# Substitutions in a minibinder against a CHRD domain-containing protein

Target sequence: MKLGRKLSLFVVTSTLLFSTITQAQEVFRARLSPMPTTPQTVATILGEGEVILTLNGNSLSVEGNFEGMSSAATGAHVHNGPPAQPGPVIHTLEVTQTTGGSVLGELTLTDEQVEALHNNEFYIQIHSESNPPGELRGWVFLRSHFDN

Starting binder sequence: GARPFDYVMNDTIHPHSQKNYDPKNNGLVAALMILIEKMDDASRKVSVEESRAARIELYRRFRAKLDELMAAPPSANLDALKAELEALEAALQ

Predicted complex (target, then binder):
């Protein structure tokens, strides 16, 4: 009884569908304005800033600058709060500890935080030696709102 | 010198102590805040003295509408407020 070896040539042509879906990059802006406003501070807190936030998937890159603070910056944060309402800190940003400089961060957001960002529920705040509760603040909106 | 728009902008942040505030209005509040920032951007592009009084008055009207939104109860009919925000936006042109 001879066992014949059948040579089965399996040519498995795997058609790998490379679908490189590049997620749309969305750009946001926060315009930093003075806080707190009181009769004592309205003439002396004159700082300003601009922060650009670039979302790619769940990754948020934060790059901005500020100037004209009344004292050295001590910290900066991203907060999650409804429009015009305060909320908890969700991330600490790097800030130049001077009266003007850069604000920087790299964040990985949860899906809920990505939704909050799209619902205008993020704000940036910079604190200073003279104003520990905060000196500059701005809500984060899609940058396209401010194109001409 | 001090920029009047910057000081009025900072008065728009209310503690969420407004217990009647309806979160369904977050979209309108955001729309108003965006309009306020557009006004601030425009003011940064010009020598500020030329239209200062008119822009301060326009900004005070925006602030009054933001305060009205933040105090509005859940039952409030906001159609008139929406129409006023549209009119204020047109006045920025």
């Amino acid at each position: 009884m001879k066992l014949g070896r059948k040579l089965s040539l399996f040519v498995v042509t795997s058609t790998l569908l490379f679908s490189t879906i590049t997620q749309a990059q969305e750009v946001f802006r926060a315009r930093l304005s003075p806080m707190p406003t009181t009769p004592q501070t309205v003439a002396t807190i004159l700082g300003e800033g601009e922060v650009i936030l670039t979302l790619n998937g769940n990754s948020l890159s934060v790059e901005g600058n500020f100037e004209g603070m009344s004292s050295a910056a001590t910290g900066a944060h991203v907060h999650n709060g409804p429009p015009a309402q305060p909320g908890p800190v969700i991330h600490t940003l790097e800030v130049t500890q001077t009266t003007g400089g850069s604000v920087l961060g790299e964040l990985t957001l949860t899906d809920e935080q990505v939704e909050a960002l799209h619902n205008n529920e993020f704000y940036i705040q910079i604190h200073s030696e003279s104003n520990p509760p905060g000196e500059l603040r701005g809500w984060v909106f899609l940058r396209s709102h401010f194109d001409n | 010198g001090a920029r009047p728009f910057d000081y009025v902008m900072n008065d728009t942040i209310h503690p969420h102590s407004q217990k009647n505030y309806d979160p369904k209005n977050n979209g309108l509040v955001a729309a108003l805040m965006i309009l306020i920032e557009k006004m601030d951007d425009a003011s940064r592009k010009v020598s500020v003295e030329e239209s200062r009084a008119a822009r301060i008055e326009l900004y005070r009207r925006f602030r009054a509408k933001l305060d009205e939104l933040m105090a509005a109860p859940p039952s409030a009919n906001l159609d008139a407020l929406k129409a006023e925000l549209e009119a204020l936006e047109a006045a920025l042109q």

The target was a CHRD domain-containing protein from Gammaproteobacteria, possibly a single domain of it. Helix 2 of the 93-residue binder lay across the target's Pro83 loop, an aromatic patch (Trp139, Phe141 and Phe146) and charged strand residues (Arg29, Arg31 and Glu48). Helix 1 met the target near Pro34.

All structures and binding effects described here were computed, not measured. Each variant was built on and compared with the best design so far, termed the reference.

## Helix 2 and the binder's periphery

In N25Q/E37I/L92I, only binder Glu37 had made steady contact, forming a salt bridge with target Arg29 and packing against Arg31, Phe141 and Phe146. The variant ranked about level with the starting design, which remained the reference. Binder Ile37 kept the packing without the salt bridge, suggesting that a nonpolar side chain could serve here.

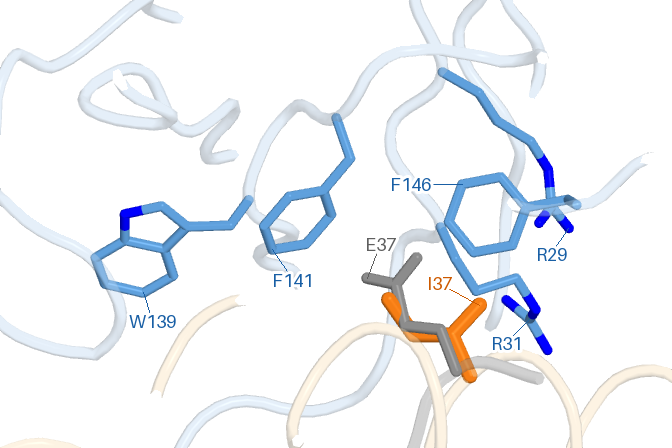
E37I is shown near target Arg29, Arg31, Phe141 and Phe146, with the old side chain gray, the new one orange and target residues blue. Dashes in these pictures mark polar contacts in a single prediction; the text counts only contacts that most of the models share.

G1L/I13D/K38V altered the binder's free N-terminus, Ile13, which lay against target Ala84, and Lys38, which lay against target Phe146. It scored far below the reference. No reliable bound pose emerged, so contacts could not explain the result, although a charge at a nonpolar contact may have been costly.

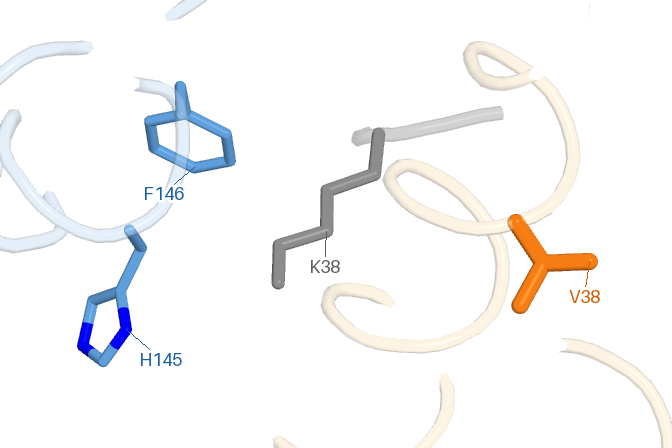
K38V is overlaid on the earlier design's pose beside target His145 and Phe146.

E37I/E89G again replaced the glutamate paired with target Arg29, along with a noncontacting residue in helix 3. Predicted affinity was higher, and both substitutions entered the reference. Binder Ile37 packed as before, but the pose shifted, and binder Arg3 hydrogen-bonded to the backbone of target Leu46 and Gly47. Because E37I had also appeared in a neutral variant, it could not take sole credit.

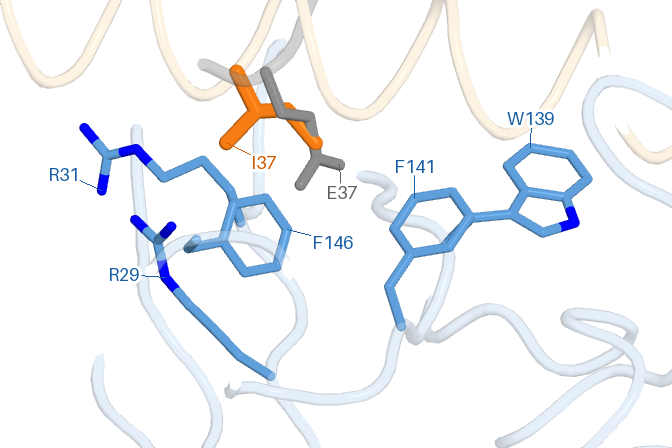
E37I is shown among target Arg29, Arg31, Trp139, Phe141 and Phe146.

N26Y/A30Q/D41H enlarged binder Asn26 and Ala30, both resting on target Pro83, and replaced the aspartate paired with target Arg29. The variant ranked far worse. In a shifted pose, binder Tyr26 reached target Pro82, while Gln30 and His41 hydrogen-bonded to target Asn120 and the Phe146 backbone, respectively. Crowding or the lost salt bridge may have outweighed these additions.

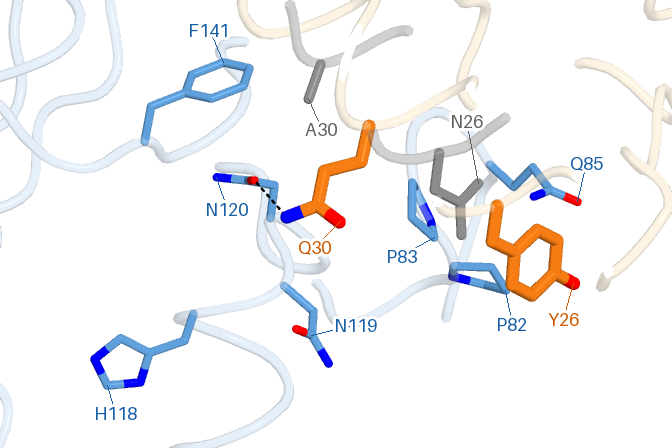
A30Q and N26Y are shown near target Pro82, Pro83, Asn119 and Asn120.

P15K/V46R/K82R changed a residue in each binder helix, none in steady contact with the target. It scored above the reference and replaced it. The new side chains also made no lasting contact, and rearrangements elsewhere did not explain the gain. Removing a proline may have stabilized helix 1, but that substitution was not tested alone.

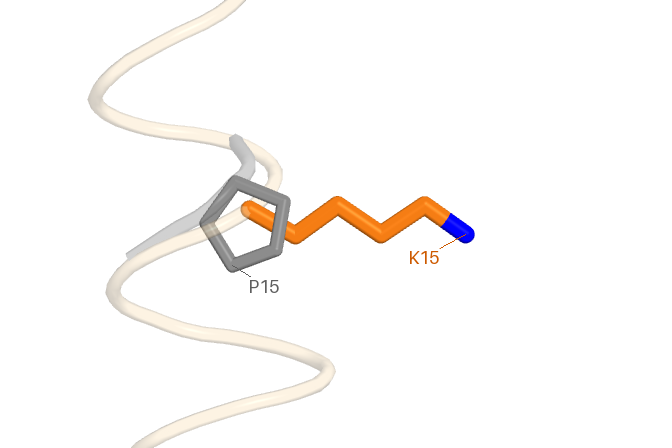
P15K is shown with no target residue close enough to draw.

## The aromatic patch and the Gln85 loop

H14W/M33L/I37Y replaced binder His14 and Met33, both touching target Ala84 and Trp139, and Ile37, on target Arg31, Phe141 and Phe146. Predicted affinity was far lower. Binder Trp14 spread onto target Pro36, Pro86 and Arg137, Leu33 lost target Ala84, and Tyr37 kept its predecessor's partners. Helix 1 lost contacts with target Pro34, perhaps because the larger rings disturbed its seating.

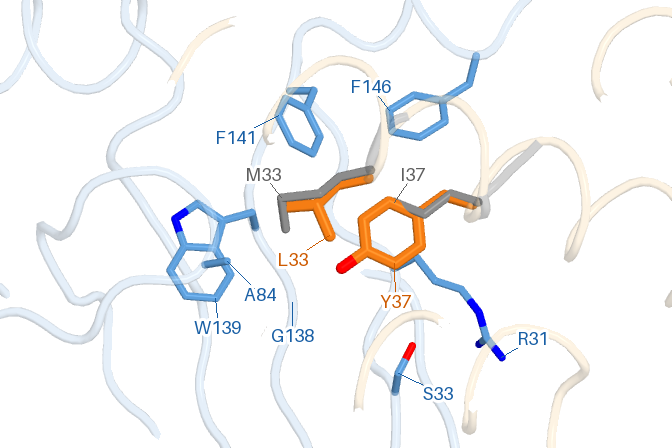
I37Y and M33L are shown against target Arg31, Ala84, Trp139, Phe141 and Phe146.

Before Y21Q/I34H, binder Tyr21 covered target Pro82 and Gln85, and binder Ile34 sat against target Phe141, His145 and Phe146. This pair ranked far worse than the reference. Gln21 retained only target Gln85, while His34 hydrogen-bonded to the target His145 backbone but lost Phe146. Polar groups probably compensated poorly for the lost packing.

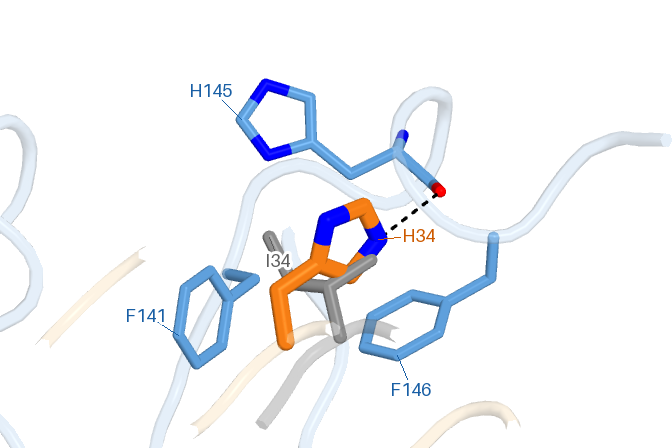
I34H is shown beside target Phe141, His145 and Phe146.

T12L/H16F placed hydrophobic residues at helix 1 positions that lacked steady target contact. Predicted affinity was essentially unchanged, and the reference stood. The binder's Phe16 backbone bonded to target Gln85 as the backbone bond from binder Ser17 disappeared, and binder Ile13 replaced His14 against target Ala84 and Trp139. These exchanges apparently offset one another.

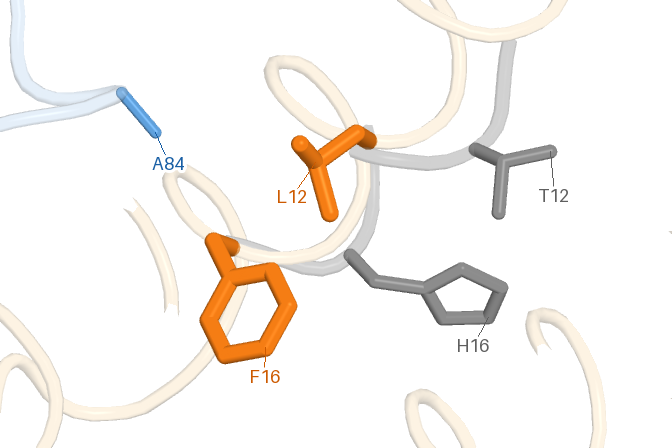
H16F and T12L are shown with target Ala84.

H14E/Y21S removed the binder histidine on target Ala84 and Trp139 and the tyrosine on target Pro82 and Gln85. It scored below the reference. Binder Glu14 formed a salt bridge with target Arg137, but Ser21 only grazed target Gln85, and helix 1 lost contacts at target Pro34. The new charge pair seemed insufficient to cover these losses.

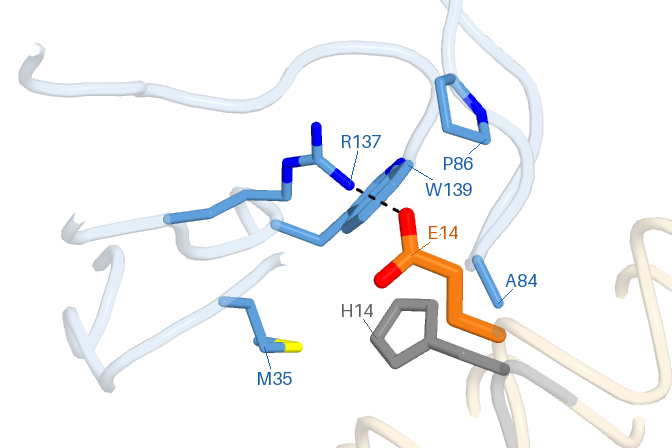
H14E is shown near target Ala84, Arg137 and Trp139.

N10D/Q18N/I37K changed binder Asn10, hydrogen-bonded to the target Pro34 backbone, Gln18, on target Pro86, and Ile37, on the aromatic patch. Predicted affinity fell sharply. Asp10 merely brushed target Ser33, Asn18 bonded to target Gln85, and Lys37 gained hydrogen bonds but lost target Phe141. Aspartate's inability to donate a side-chain hydrogen bond, or a lysine near the target's arginines, may have contributed.

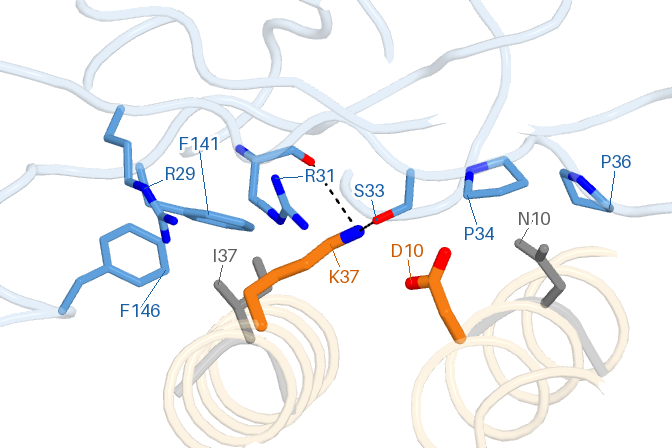
I37K and N10D are shown with target Arg29, Arg31, Ser33, Pro34 and Phe141.

S17Q/I34Y/I37A replaced binder Ser17, hydrogen-bonded to target Gln85, and both isoleucines on the aromatic patch. The variant scored far below the reference. Gln17 kept the backbone bond and Tyr34 kept the existing packing partners, but Ala37 no longer reached target Phe141. Redistributing bulk plausibly spoiled the fit, and binder Asn10 also lost its bond to target Pro34.

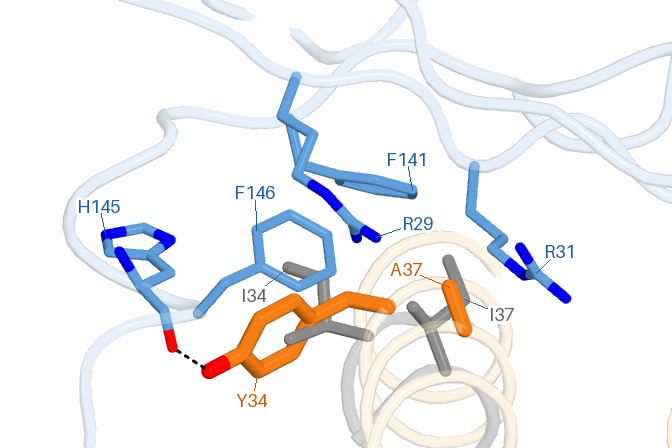
I34Y and I37A are shown against target Arg31, Phe141, His145 and Phe146.

T12L/N26D altered the binder's noncontacting Thr12 and its Asn26, which leaned on target Pro83. It ranked about the same and was not retained. Binder Asp26 preserved that contact despite the nearby like charge of target Glu121, suggesting that a side chain of similar size was tolerated.

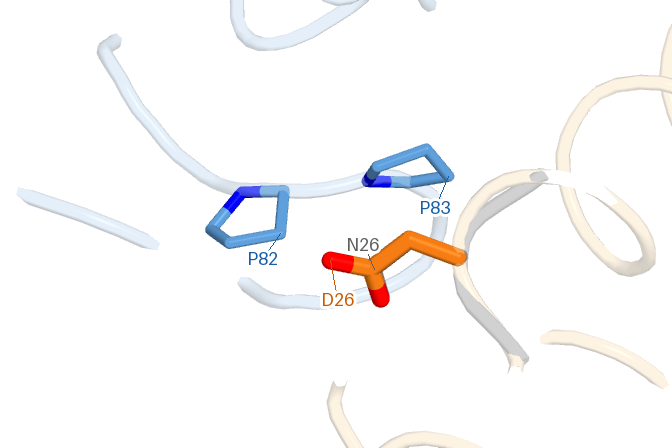
N26D is shown beside target Pro82 and Pro83.

H14W/S17H/K38Q changed binder His14 and Ser17, which held target Ala84 and Gln85, and Lys38, which touched target Phe146 and hydrogen-bonded to Asp147 and Asn148. Predicted affinity was lower. Trp14 again packed broadly, His17 kept the backbone bond to target Gln85, and Gln38 bonded to the target His145 backbone instead. The added bulk may not have repaid the hydrogen bonds surrendered.

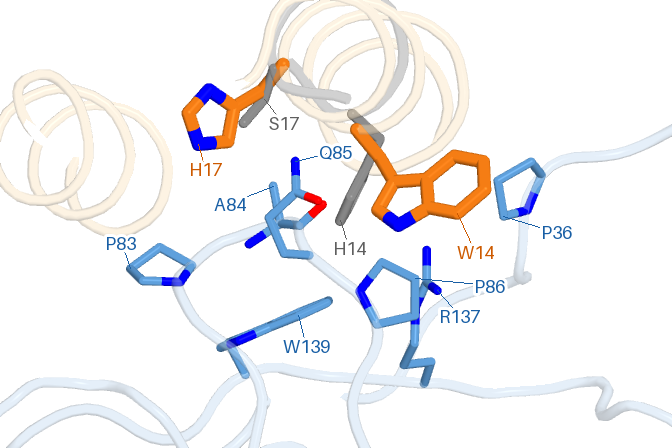
H14W and S17H are shown near target Pro36, Ala84, Gln85, Arg137 and Trp139.

H14Q/S17D replaced the same binder histidine, on target Ala84 and Trp139, and the serine bonded to target Gln85. The variant ranked worse. Gln14 made no steady contact and Asp17 retained only the backbone bond, so a looser hold on this target loop was a likely cause.

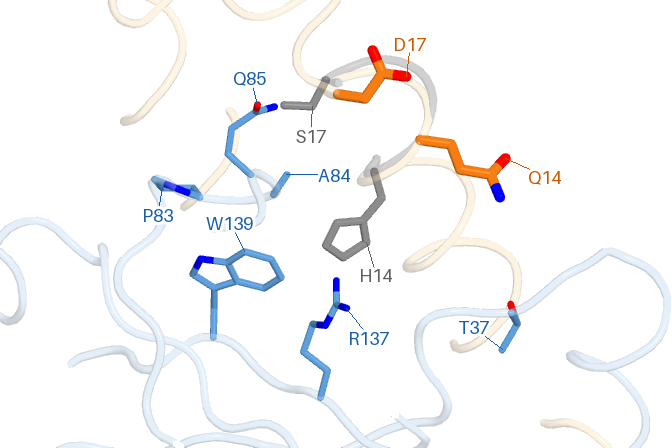
H14Q and S17D are shown with target Ala84, Gln85, Arg137 and Trp139.

## Helix 1, the adjoining loop and the helix 2 face

D6F/I37E/Q93A changed binder Asp6, on target Pro34, Ile37, on the aromatic patch, and Gln93, which grazed target Asn148. It scored level with the reference, which was kept. Phe6 lay against target Arg31, Glu37 recovered the salt bridge to target Arg29, and Ala93 made no steady contact. Glutamate and isoleucine again both appeared acceptable at position 37.

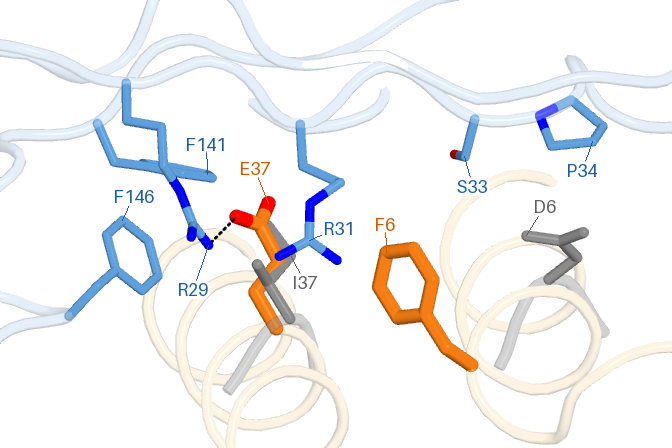
I37E and D6F are shown near target Arg29, Arg31, Pro34, Phe141 and Phe146.

In Y7E/H16F/Q18G, only binder Gln18 had a steady partner, target Pro86. The variant ranked better and became the reference. The Gly18 backbone hydrogen-bonded to target Gln85, Phe16 brushed target Ala84, and Glu7 remained free. Binder Ile13 again took over from His14 against target Ala84 and Trp139. Since H16F had been in a neutral variant, glycine's flexibility or Y7E may have mattered, but neither was isolated.

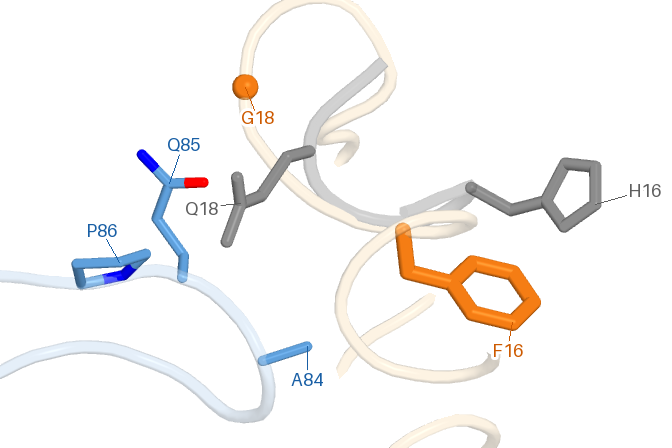
Q18G and H16F are shown beside target Ala84, Gln85 and Pro86.

D6P/Y21E/I34P replaced binder Asp6, on target Pro34, Tyr21, on target Pro82 and Gln85, and Ile34, on the aromatic patch. Predicted affinity was far lower. The pose shifted, Pro6 and Glu21 made no steady contact, and binder Pro34 lost target Phe146. Prolines probably distorted the helices, compounding the loss of the tyrosine.

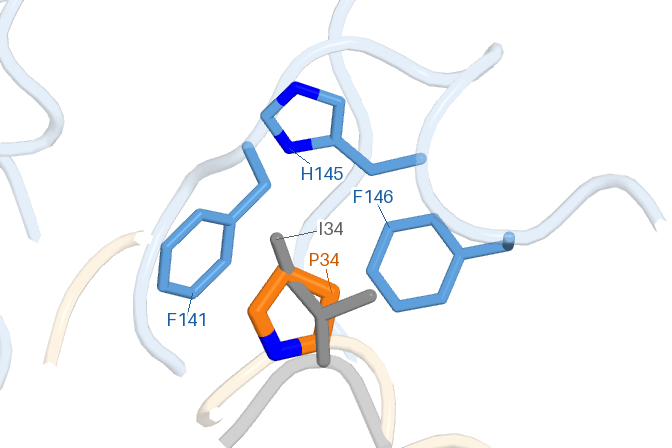
I34P is shown against target Phe141, His145 and Phe146.

## The complete interface

The best design was the Y7E/H16F/Q18G variant, which also carried E37I/E89G and P15K/V46R/K82R. It ranked far better than the start, and its interface was predicted with confidence.

Final binder sequence: GARPFDEVMNDTIHKFSGKNYDPKNNGLVAALMILIIKMDDASRKRSVEESRAARIELYRRFRAKLDELMAAPPSANLDALRAELEALGAALQ

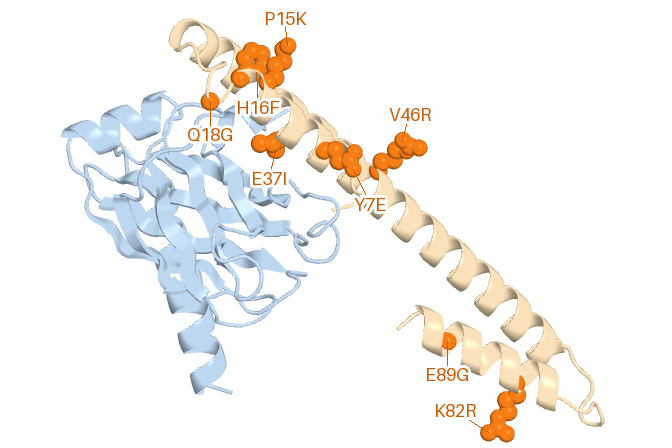
The final complex is shown with the target pale blue, the binder pale orange and side chains that differ from the start as orange spheres.

The predictions favored a nonpolar binder face, with Ile13, Met33, Ile34 and Ile37 covering the target's aromatic patch. Position 37 also accepted glutamate. Along the target's Pro82 to Gln85 loop, they favored compact binder residues at 26, 29 and 30, an aromatic Tyr21 and a backbone hydrogen bond, supplied finally by Gly18. Polar contacts framed this core: binder Asn10 bonded to the target Pro34 backbone, Asp41 paired with target Arg29, and Arg3 and Arg44 paired with target Glu48.

Because substitutions came in groups, individual preferences remained inferences. On the binder, the predictions argued against histidine, tyrosine or proline at 34, tyrosine, lysine or alanine at 37, aspartate at 10 or 13, and the replacements tried for His14, Tyr21 and Lys38. Overall, they favored preserving the existing fit over adding bulky side chains or new polar contacts at its expense.